The target is a bacterial DUF2493 domain-containing protein. Its binding site combines exposed hydrophobic side chains on its strands with a neighboring helix and loops. The binder is a 72-residue minibinder.

Target sequence: MKLAVIGSKEFQDFRLLAIEIEKENNVTKIISGAALGTDSLARRYAIQNNIPLLEFPPDYAKYGTQAKHVRDNQIVNHCDKVLAFWDGVCEGTKYTMDYAHQQKVPVRIVWVGKPRTGNKM

Starting binder sequence: QLVSASIIRRGLYVYRYMLKSPGDKAQARRFLKAFKRYVRTGEYEPFDADDDEDYDDDDADDDAAELAALAA

In silico complex, binder last:
Amino acid sequence: MKLAVIGSKEFQDFRLLAIEIEKENNVTKIISGAALGTDSLARRYAIQNNIPLLEFPPDYAKYGTQAKHVRDNQIVNHCDKVLAFWDGVCEGTKYTMDYAHQQKVPVRIVWVGKPRTGNKM
Amino acid sequence: QLVSASIIRRGLYVYRYMLKSPGDKAQARRFLKAFKRYVRTGEYEPFDADDDEDYDDDDADDDAAELAALAA
Repeated sequence: MKLAVIGSKEFQDFRLLAIEIEKENNVTKIISGAALGTDSLARRYAIQNNIPLLEFPPDYAKYGTQAKHVRDNQIVNHCDKVLAFWDGVCEGTKYTMDYAHQQKVPVRIVWVGKPRTGNKM
Repeated sequence: QLVSASIIRRGLYVYRYMLKSPGDKAQARRFLKAFKRYVRTGEYEPFDADDDEDYDDDDADDDAAELAALAA
């Protein structure tokens, strides 16, 4: 199963990301957007677990202001399921989830809108 | 209240989003139950099990209305 992992650039909880990916059955490839935050954590997880990784960076030279939307469409078009780490605020994550629903790709949402509780290691 | 009104409104927004997805009412119910506990206790743990067969869509709708009143 090809799993797209999406979420905000501000999401930094690798342990939670790993726990939630491991709930998914038979992940054979991870798909991400090559951004900071969630995408960087997904890359780290894929490398540590020797899972093939496919990343879609935005192509501003080709698509201009639509580059992020085209990239998000590419993510959804190459996966079987979306796992989203969403705070209820990130518009980029919402766009990708909306497109996944339109394409009838399953979406599982992990809420990450809990306020940070201070500086912890 | 251990959770601010703005956080309650964000959680309700997520709940309503899940309800709009076809076939995702079960995910929405599980989320809202865990979120109500978070509002009450300050601790959020995702509701991973099929362990409350008595908590239905009407219970979730009632809880959402209660939470909305708290955040008003």

All structures and binding outcomes here are computed predictions, not laboratory measurements.

At the start, the binder's first helix lies across the target's Trp86, Ile109 and Trp111 and reaches Asp98 and His101. Its second helix and the following loop also close around target Trp111. Each candidate is made from, and compared with, the parent, meaning the best design so far. Mutations always refer to the binder.

What does p.Ile7Phe/p.Arg10Ala/p.Asp24Pro/p.Tyr44Val do? In the first helix, Ile7 touches target Trp111 and Pro115, and Arg10 touches Val89. In the loops, Asp24 grazes target His101 and Val107, and Tyr44 rests on Trp111.

Result: Predicted affinity is far lower, and no reliable binding pose emerges. Trimming the side chains that cover target Val89 and Trp111 may contribute, but the four effects cannot be separated.

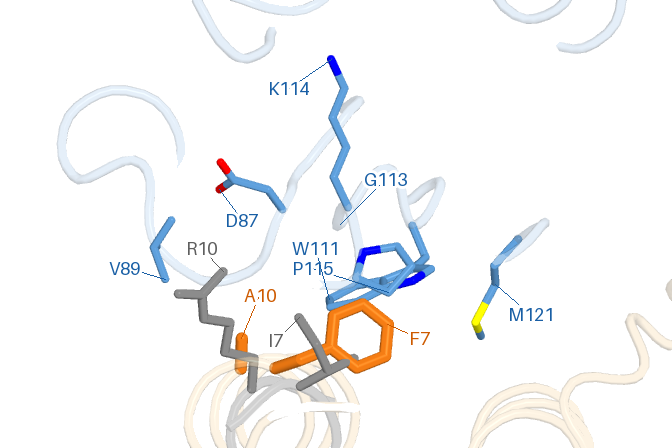
The mutations p.Ile7Phe/p.Arg10Ala near target Val89, Trp111 and Pro115, with old side chains gray, new ones orange and target residues blue. The close-ups each come from a single predicted structure, whose polar contacts are dashed; a bond that most other predictions lack is treated as absent in the text.

What happens with p.Ala49Pro, at a loop position with no lasting target contact?

Result: Predicted affinity is essentially unchanged, so the parent stays. Pro49 finds no steady contact either. The salt bridge from binder Asp48 to target Lys23 disappears, which suggests that it contributes little.

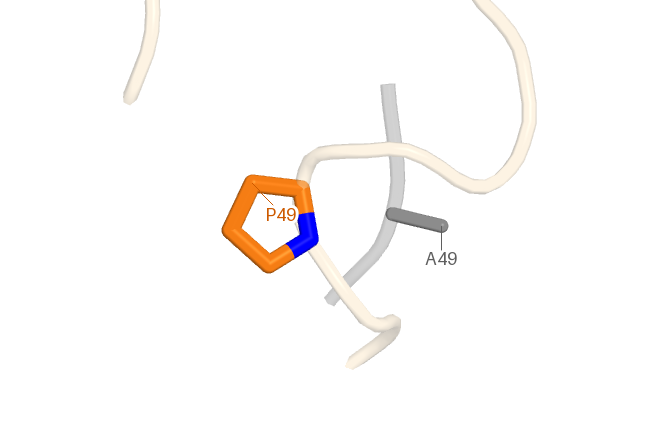
The mutation p.Ala49Pro, with no target residue close enough to draw.

How does p.Gly11Met fare? Gly11 sits in the first helix and makes no consistent contact with the target.

Result: This candidate is predicted to bind more tightly and becomes the parent. Met11 lies against target Trp111, while binder Ile7, Phe35 and Tyr38 lose their packing on that ring. Binder Gln27 gains contact with target Arg108. The flexible, nonpolar methionine probably covers the indole well, and it should also favor a helix more than glycine does.

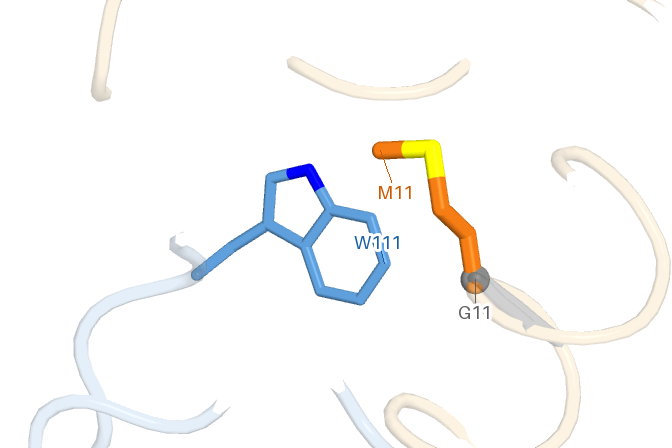
The mutation p.Gly11Met beside target Trp111.

What follows from p.Met11Val/p.Gln27Tyr/p.Gly42Tyr/p.Pro46Gly? Met11 covers target Trp111. Gln27, in the second helix, hydrogen-bonds to the backbone of target Val107 and Ile109 and leans on Arg108. In the loop, Gly42 has no steady partner and Pro46 brushes target Glu20.

Result: Binding is predicted to be much weaker, and the binder cannot be placed with confidence. Valine may be too short for the ring, and tyrosine cannot reproduce an amide's hydrogen bonding, though neither change is tested alone.

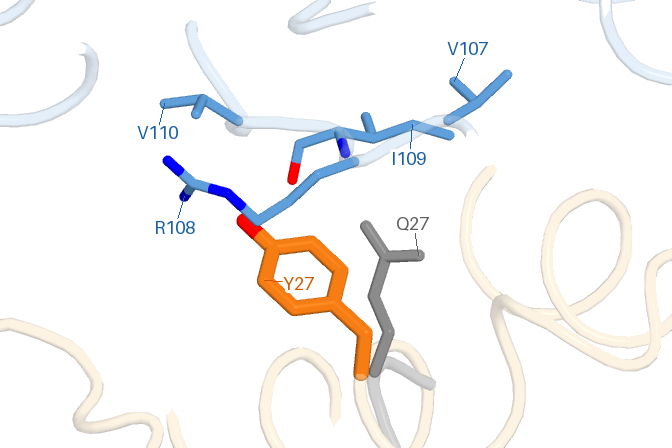
The mutation p.Gln27Tyr, laid onto the parent's pose, near target Val107, Arg108 and Ile109.

What about p.Leu2Thr/p.Arg10Lys/p.Met11Phe/p.Tyr44Ile? Leu2, near the binder's amino terminus, skims target Asn119. Arg10 touches target Gly88, Val89 and Trp111, and Met11 and Tyr44 also meet Trp111.

Result: Predicted affinity is much lower, with no dependable pose. Three neighbors of target Trp111 change shape together, so keeping a similar charge or hydrophobicity may not be enough to preserve the fit.

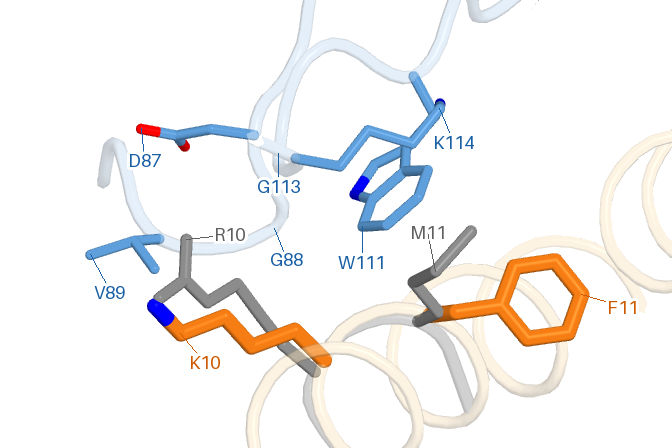
The mutations p.Arg10Lys/p.Met11Phe near target Gly88, Val89 and Trp111.

What is the effect of p.Pro22Leu? Pro22 ends the first helix and has no stable contact with the target.

Result: The candidate is predicted to bind far more tightly and is the new parent. Leu22 settles against target His101 and Val107, probably extending the hydrophobic interface, and removing proline may also ease the end of the helix. Contacts with target His101 rearrange: binder Tyr17 lets go of it, and Ser21 now hydrogen-bonds to it through the backbone.

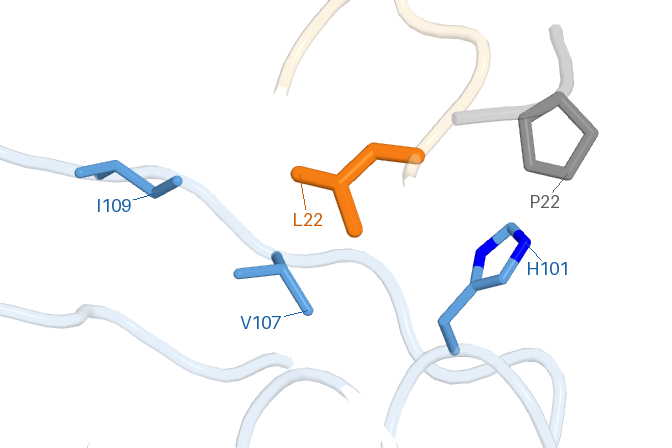
The mutation p.Pro22Leu near target His101, Val107 and Ile109, with the old binder laid onto the new pose.

How does the design respond to p.Phe31Leu, in the second helix, where Phe31 presses on target Trp111?

Result: Predicted affinity is lower, and phenylalanine stays. Leu31 hardly reaches the tryptophan, and binder Asp48 loses its salt bridge to target Lys23. The larger aromatic side chain seems to fill this space better.

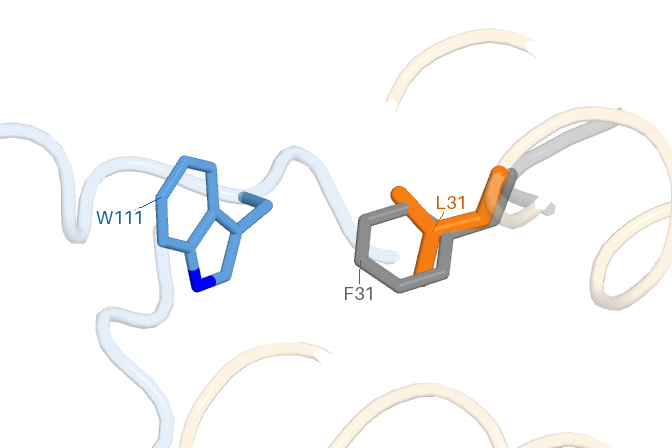
The mutation p.Phe31Leu next to target Trp111.

What does p.Val14Gln change? Val14, midway along the first helix, touches both Trp86 and Trp111 of the target.

Result: This candidate is predicted to bind far more weakly. It takes a different pose, with Gln14 touching target Gly113 and hydrogen-bonding to the backbone of Lys114. A longer, polar side chain probably suits the space between the tryptophans poorly.

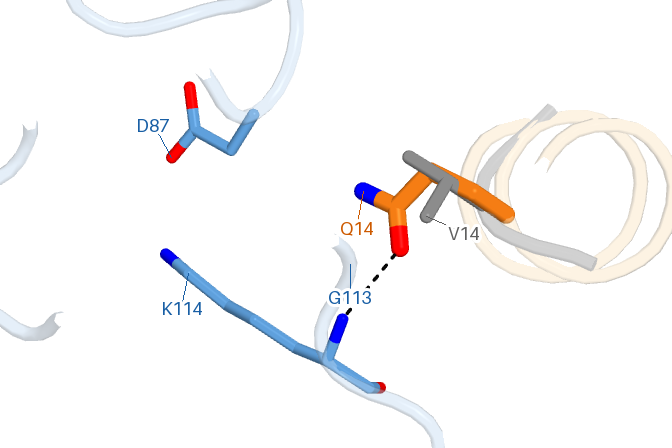
The mutation p.Val14Gln near target Asp87, Gly113 and Lys114, with the old binder laid onto the new pose.

What comes of p.Arg10Leu/p.Tyr17Leu/p.Leu22Met/p.Asp24Asn? Tyr17, in the first helix, contacts target Trp86, Lys94, Met97 and Ile109 and hydrogen-bonds to Asp98. Arg10 meets target Val89 and Trp111, Leu22 meets His101 and Val107, and Asp24 just reaches Val107.

Result: Predicted affinity is far lower, and the pose changes. Leu17 lands on target Pro115, while the other new residues hold no steady contact. Losing the tyrosine's ring and hydroxyl is a plausible cause, but it is not isolated here.

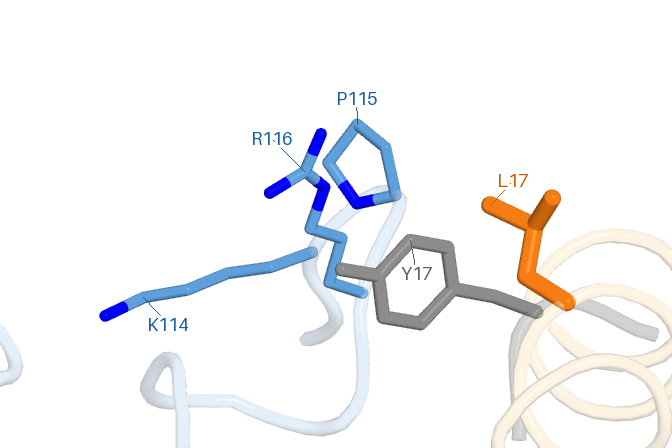
The mutation p.Tyr17Leu near target Lys114, Pro115 and Arg116, with the old binder laid onto the new pose.

How does p.Val14Glu/p.Met18Tyr/p.Ser21Gln/p.Pro46Tyr compare with the parent? Along the first helix, Val14 touches target Trp86 and Trp111, Met18 touches Ile109, and Ser21 makes a backbone hydrogen bond to His101. Pro46 grazes target Glu20 and Lys23.

Result: Much weaker binding is predicted, without a trustworthy pose. Burying a charge between the tryptophans would likely be costly, and the bulkier residues elsewhere may add crowding.

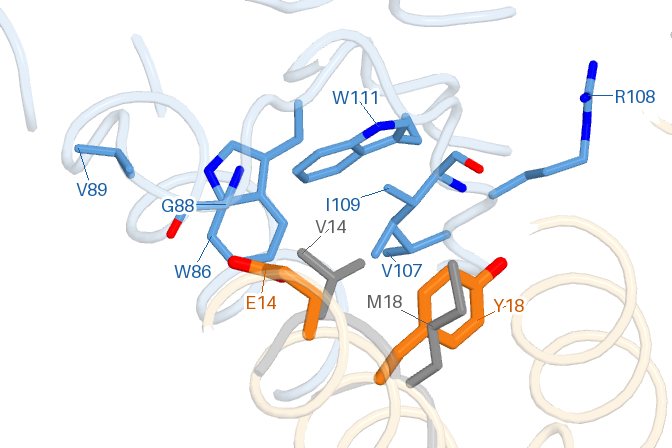
The mutations p.Val14Glu/p.Met18Tyr, laid onto the parent's pose, near target Trp86, Ile109 and Trp111.

And p.Arg10His, where the arginine lies along target Val89 and Trp111?

Result: Predicted affinity is about the same, and the parent is kept. His10 retains only target Val89. Binder Val14 also loses its packing on target Trp111, but Ile7 and Tyr38 regain theirs, so the changes may offset one another.

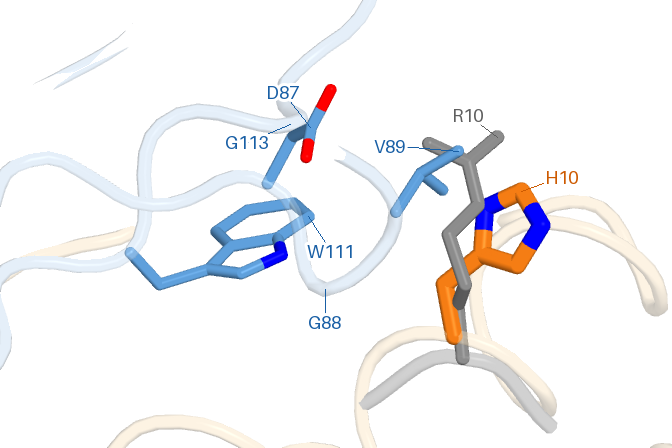
The mutation p.Arg10His near target Gly88, Val89 and Trp111.

What does p.Arg37Glu/p.Phe47Pro/p.Ala49Pro/p.Asp56Ser do? Arg37 is in the second helix and the others are in the long loop after it. None touches the target consistently.

Result: Predicted affinity is higher, and all four mutations pass into the new parent. Pro47 makes a backbone hydrogen bond to target Lys23, and Pro49 rests against Lys23 and Arg108, while the salt bridge from binder Asp48 is lost. The prolines may stiffen the loop in a useful shape. Since p.Ala49Pro alone makes no clear difference in the starting design, the gain may depend on the combination.

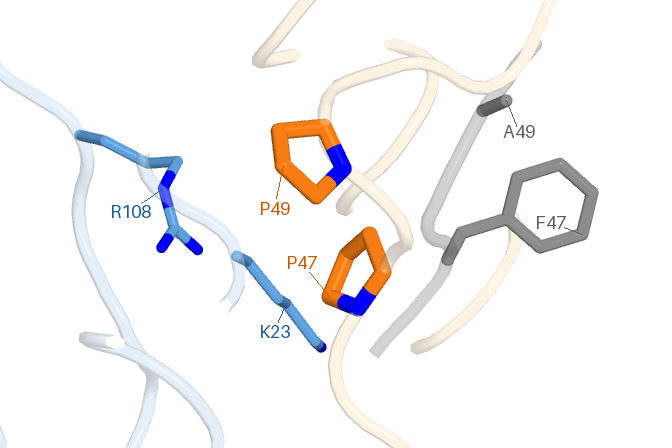
The mutations p.Phe47Pro/p.Ala49Pro near target Lys23 and Arg108, with the old binder laid onto the new pose.

What happens with p.Val14Ile/p.Gln27Asn/p.Tyr44Gln/p.Pro47Ala? Val14 contacts both target tryptophans and Tyr44 contacts Trp111. Gln27 bonds to the backbone of target Val107 and Ile109, and Pro47 bonds to Lys23.

Result: The candidate is predicted to bind much more weakly. Ile14 keeps both tryptophans and adds target Gly88, and Gln44 still meets Trp111. However, Asn27 and Ala47 lose the hydrogen bonds, and binder Pro49 leaves target Lys23 and Arg108. A shorter amide and a looser loop are likely contributors.

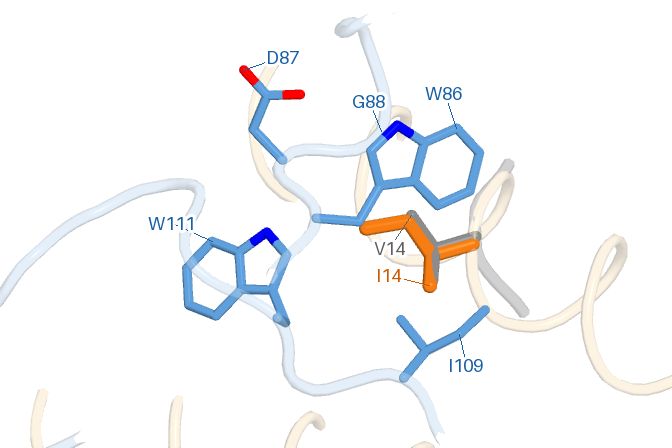
The mutation p.Val14Ile near target Trp86, Gly88 and Trp111.

How does p.Leu22Tyr fare, replacing the leucine that sits against target His101 and Val107?

Result: Predicted affinity is lower. Tyr22 contacts target Lys104 instead, while binder Tyr17 and Ser21 recover their original interactions with His101. That apparently fails to make up for the leucine's compact, nonpolar fit.

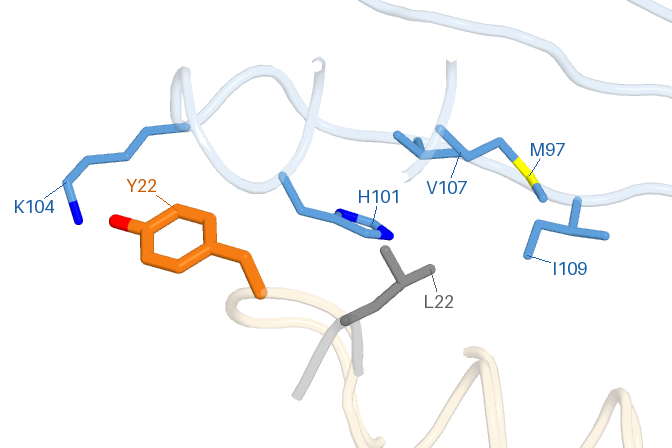
The mutation p.Leu22Tyr near target His101, Lys104 and Val107.

What is the effect of p.Gln27Trp? Gln27 hydrogen-bonds to the target backbone at Val107 and Ile109 and lies against Arg108.

Result: Weaker binding is predicted. Trp27 keeps the contact with target Arg108 and the bond to Ile109, and binder Leu22 now also touches Ile109, but the bond to Val107 is gone. Glutamine's amide can both donate and accept hydrogen bonds, whereas the indole nitrogen only donates, which may explain the difference.

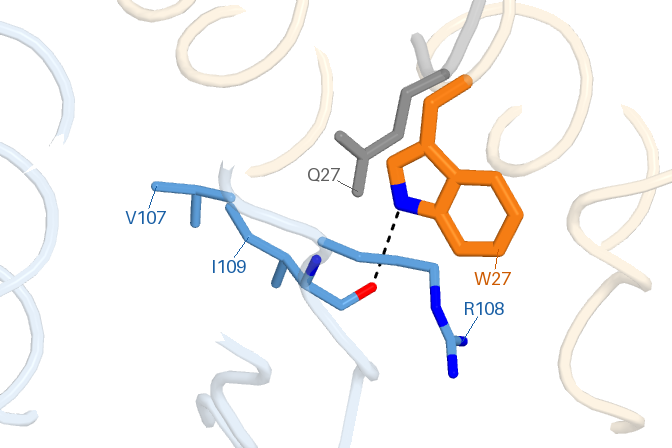
The mutation p.Gln27Trp alongside target Val107, Arg108 and Ile109.

What about p.Ile7Val? In this parent, Ile7 only brushes target Trp111 and Gly113.

Result: Predicted affinity holds roughly level, so isoleucine stays. Val7 sits against target Trp111 and Pro115 with no evident benefit, suggesting that either branched side chain serves at this edge of the site.

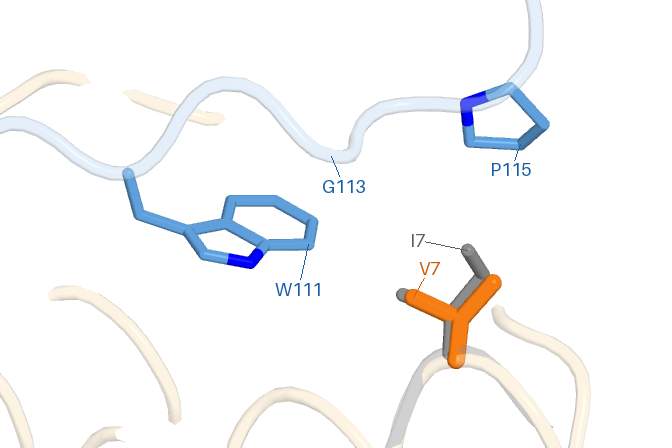
The mutation p.Ile7Val near target Trp111, Gly113 and Pro115.

What follows from p.Met11Asp/p.Leu22His/p.Gln27His/p.Pro49Gln? Met11 covers target Trp111, Leu22 meets His101 and Val107, Gln27 bonds to the strand backbone, and Pro49 touches Lys23 and Arg108.

Result: Predicted affinity is far lower, and the pose is uncertain. Three nonpolar contact residues turn polar or charged as the Gln27 amide is removed, so several parts of the interface probably suffer together.

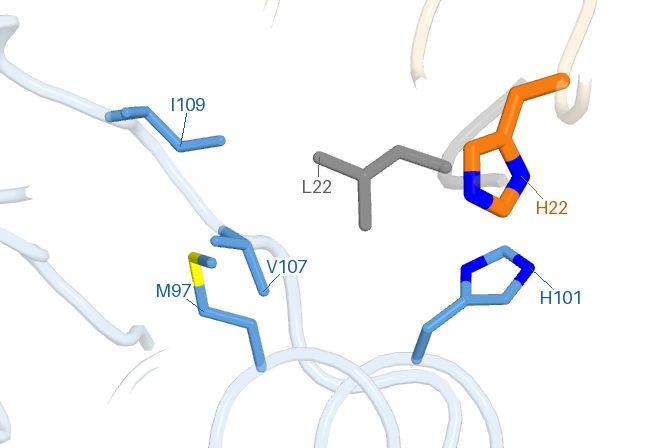
The mutation p.Leu22His, laid onto the parent's pose, near target His101, Val107 and Ile109.

What does p.Tyr38Val change? Tyr38, in the second helix, lies against target Lys114.

Result: This candidate is predicted to bind far more weakly. Val38 has no lasting target contact, although binder Pro46 picks up target Leu16. Valine lacks tyrosine's reach and is less favorable in a helix, and both may matter. The lost contact alone does not clearly explain so large an effect.

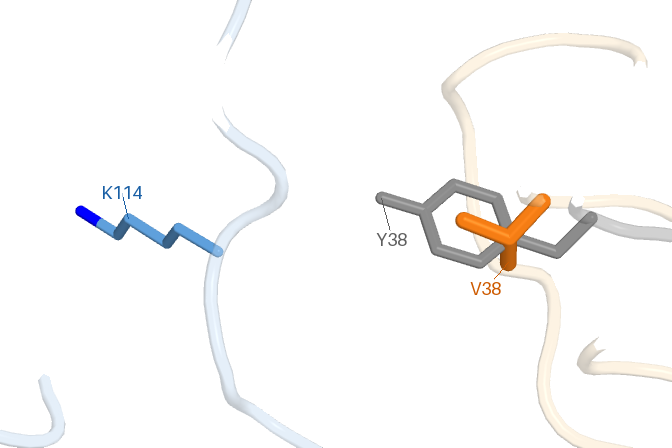
The mutation p.Tyr38Val beside target Lys114.

How does the design respond to p.Met11Asn/p.Asp24Glu/p.Gln27His/p.Pro46Val? Met11 rests on target Trp111, and Gln27 bonds to the backbone of Val107 and Ile109. Asp24 skims target Val107, and Pro46 skims Leu16, Glu20 and Lys23.

Result: Predicted affinity is much lower, and no pose is reliable. The changes at binder positions 11 and 27 are the likeliest causes, since the other two positions scarcely engage the target.

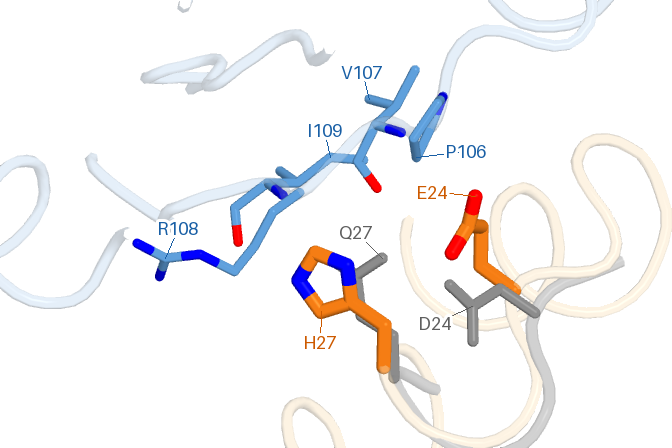
The mutations p.Asp24Glu/p.Gln27His, laid onto the parent's pose, near target Val107, Arg108 and Ile109.

Which design is best overall? It carries p.Gly11Met/p.Pro22Leu/p.Arg37Glu/p.Phe47Pro/p.Ala49Pro/p.Asp56Ser. It is predicted to bind far more tightly than the starting design, and its interface is modelled with confidence.

Final binder sequence: QLVSASIIRRMLYVYRYMLKSLGDKAQARRFLKAFKEYVRTGEYEPPDPDDDEDYSDDDADDDAAELAALAA

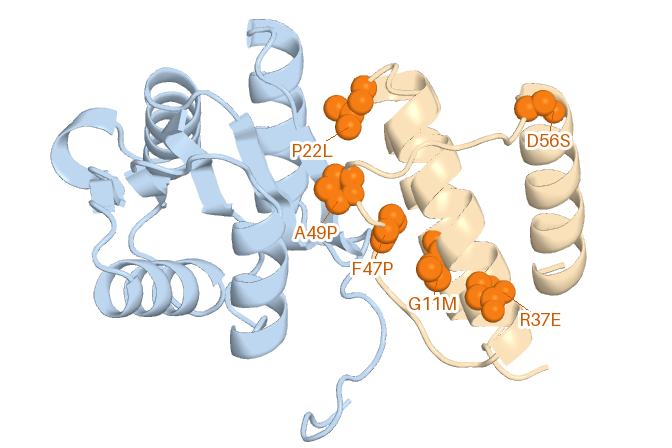
The whole final complex, with the target pale blue, the binder pale orange and side chains that differ from the start as orange spheres.

What does this target want from a binder? The predictions favor a fitted nonpolar cover for target Trp86 and Trp111. The binder supplies a flexible Met11, a compact Val14 and an aromatic Phe31, flanked by Arg10, Tyr13 and Tyr44. Further along, binder Met18 covers target Ile109, and leucine at position 22 suits target His101 and Val107 better than proline or tyrosine does.

Around this core, the favored design uses the Gln27 amide to pair with the target's strand backbone, Tyr17 to combine packing with hydrogen bonds to target Asp98, and Tyr38 to reach target Lys114. Binder Pro47 and Pro49 engage target Lys23, although their benefit appears only within a group of mutations.

The predictions tolerate valine at binder position 7, histidine at 10 and loss of the Asp48 salt bridge. They disfavor a polar residue at 14, smaller aliphatic replacements for the rings at 31 and 38, and bulky aromatics at 22 and 27. Every candidate that replaces Met11 or Tyr17 also has much lower predicted affinity, though always alongside other mutations.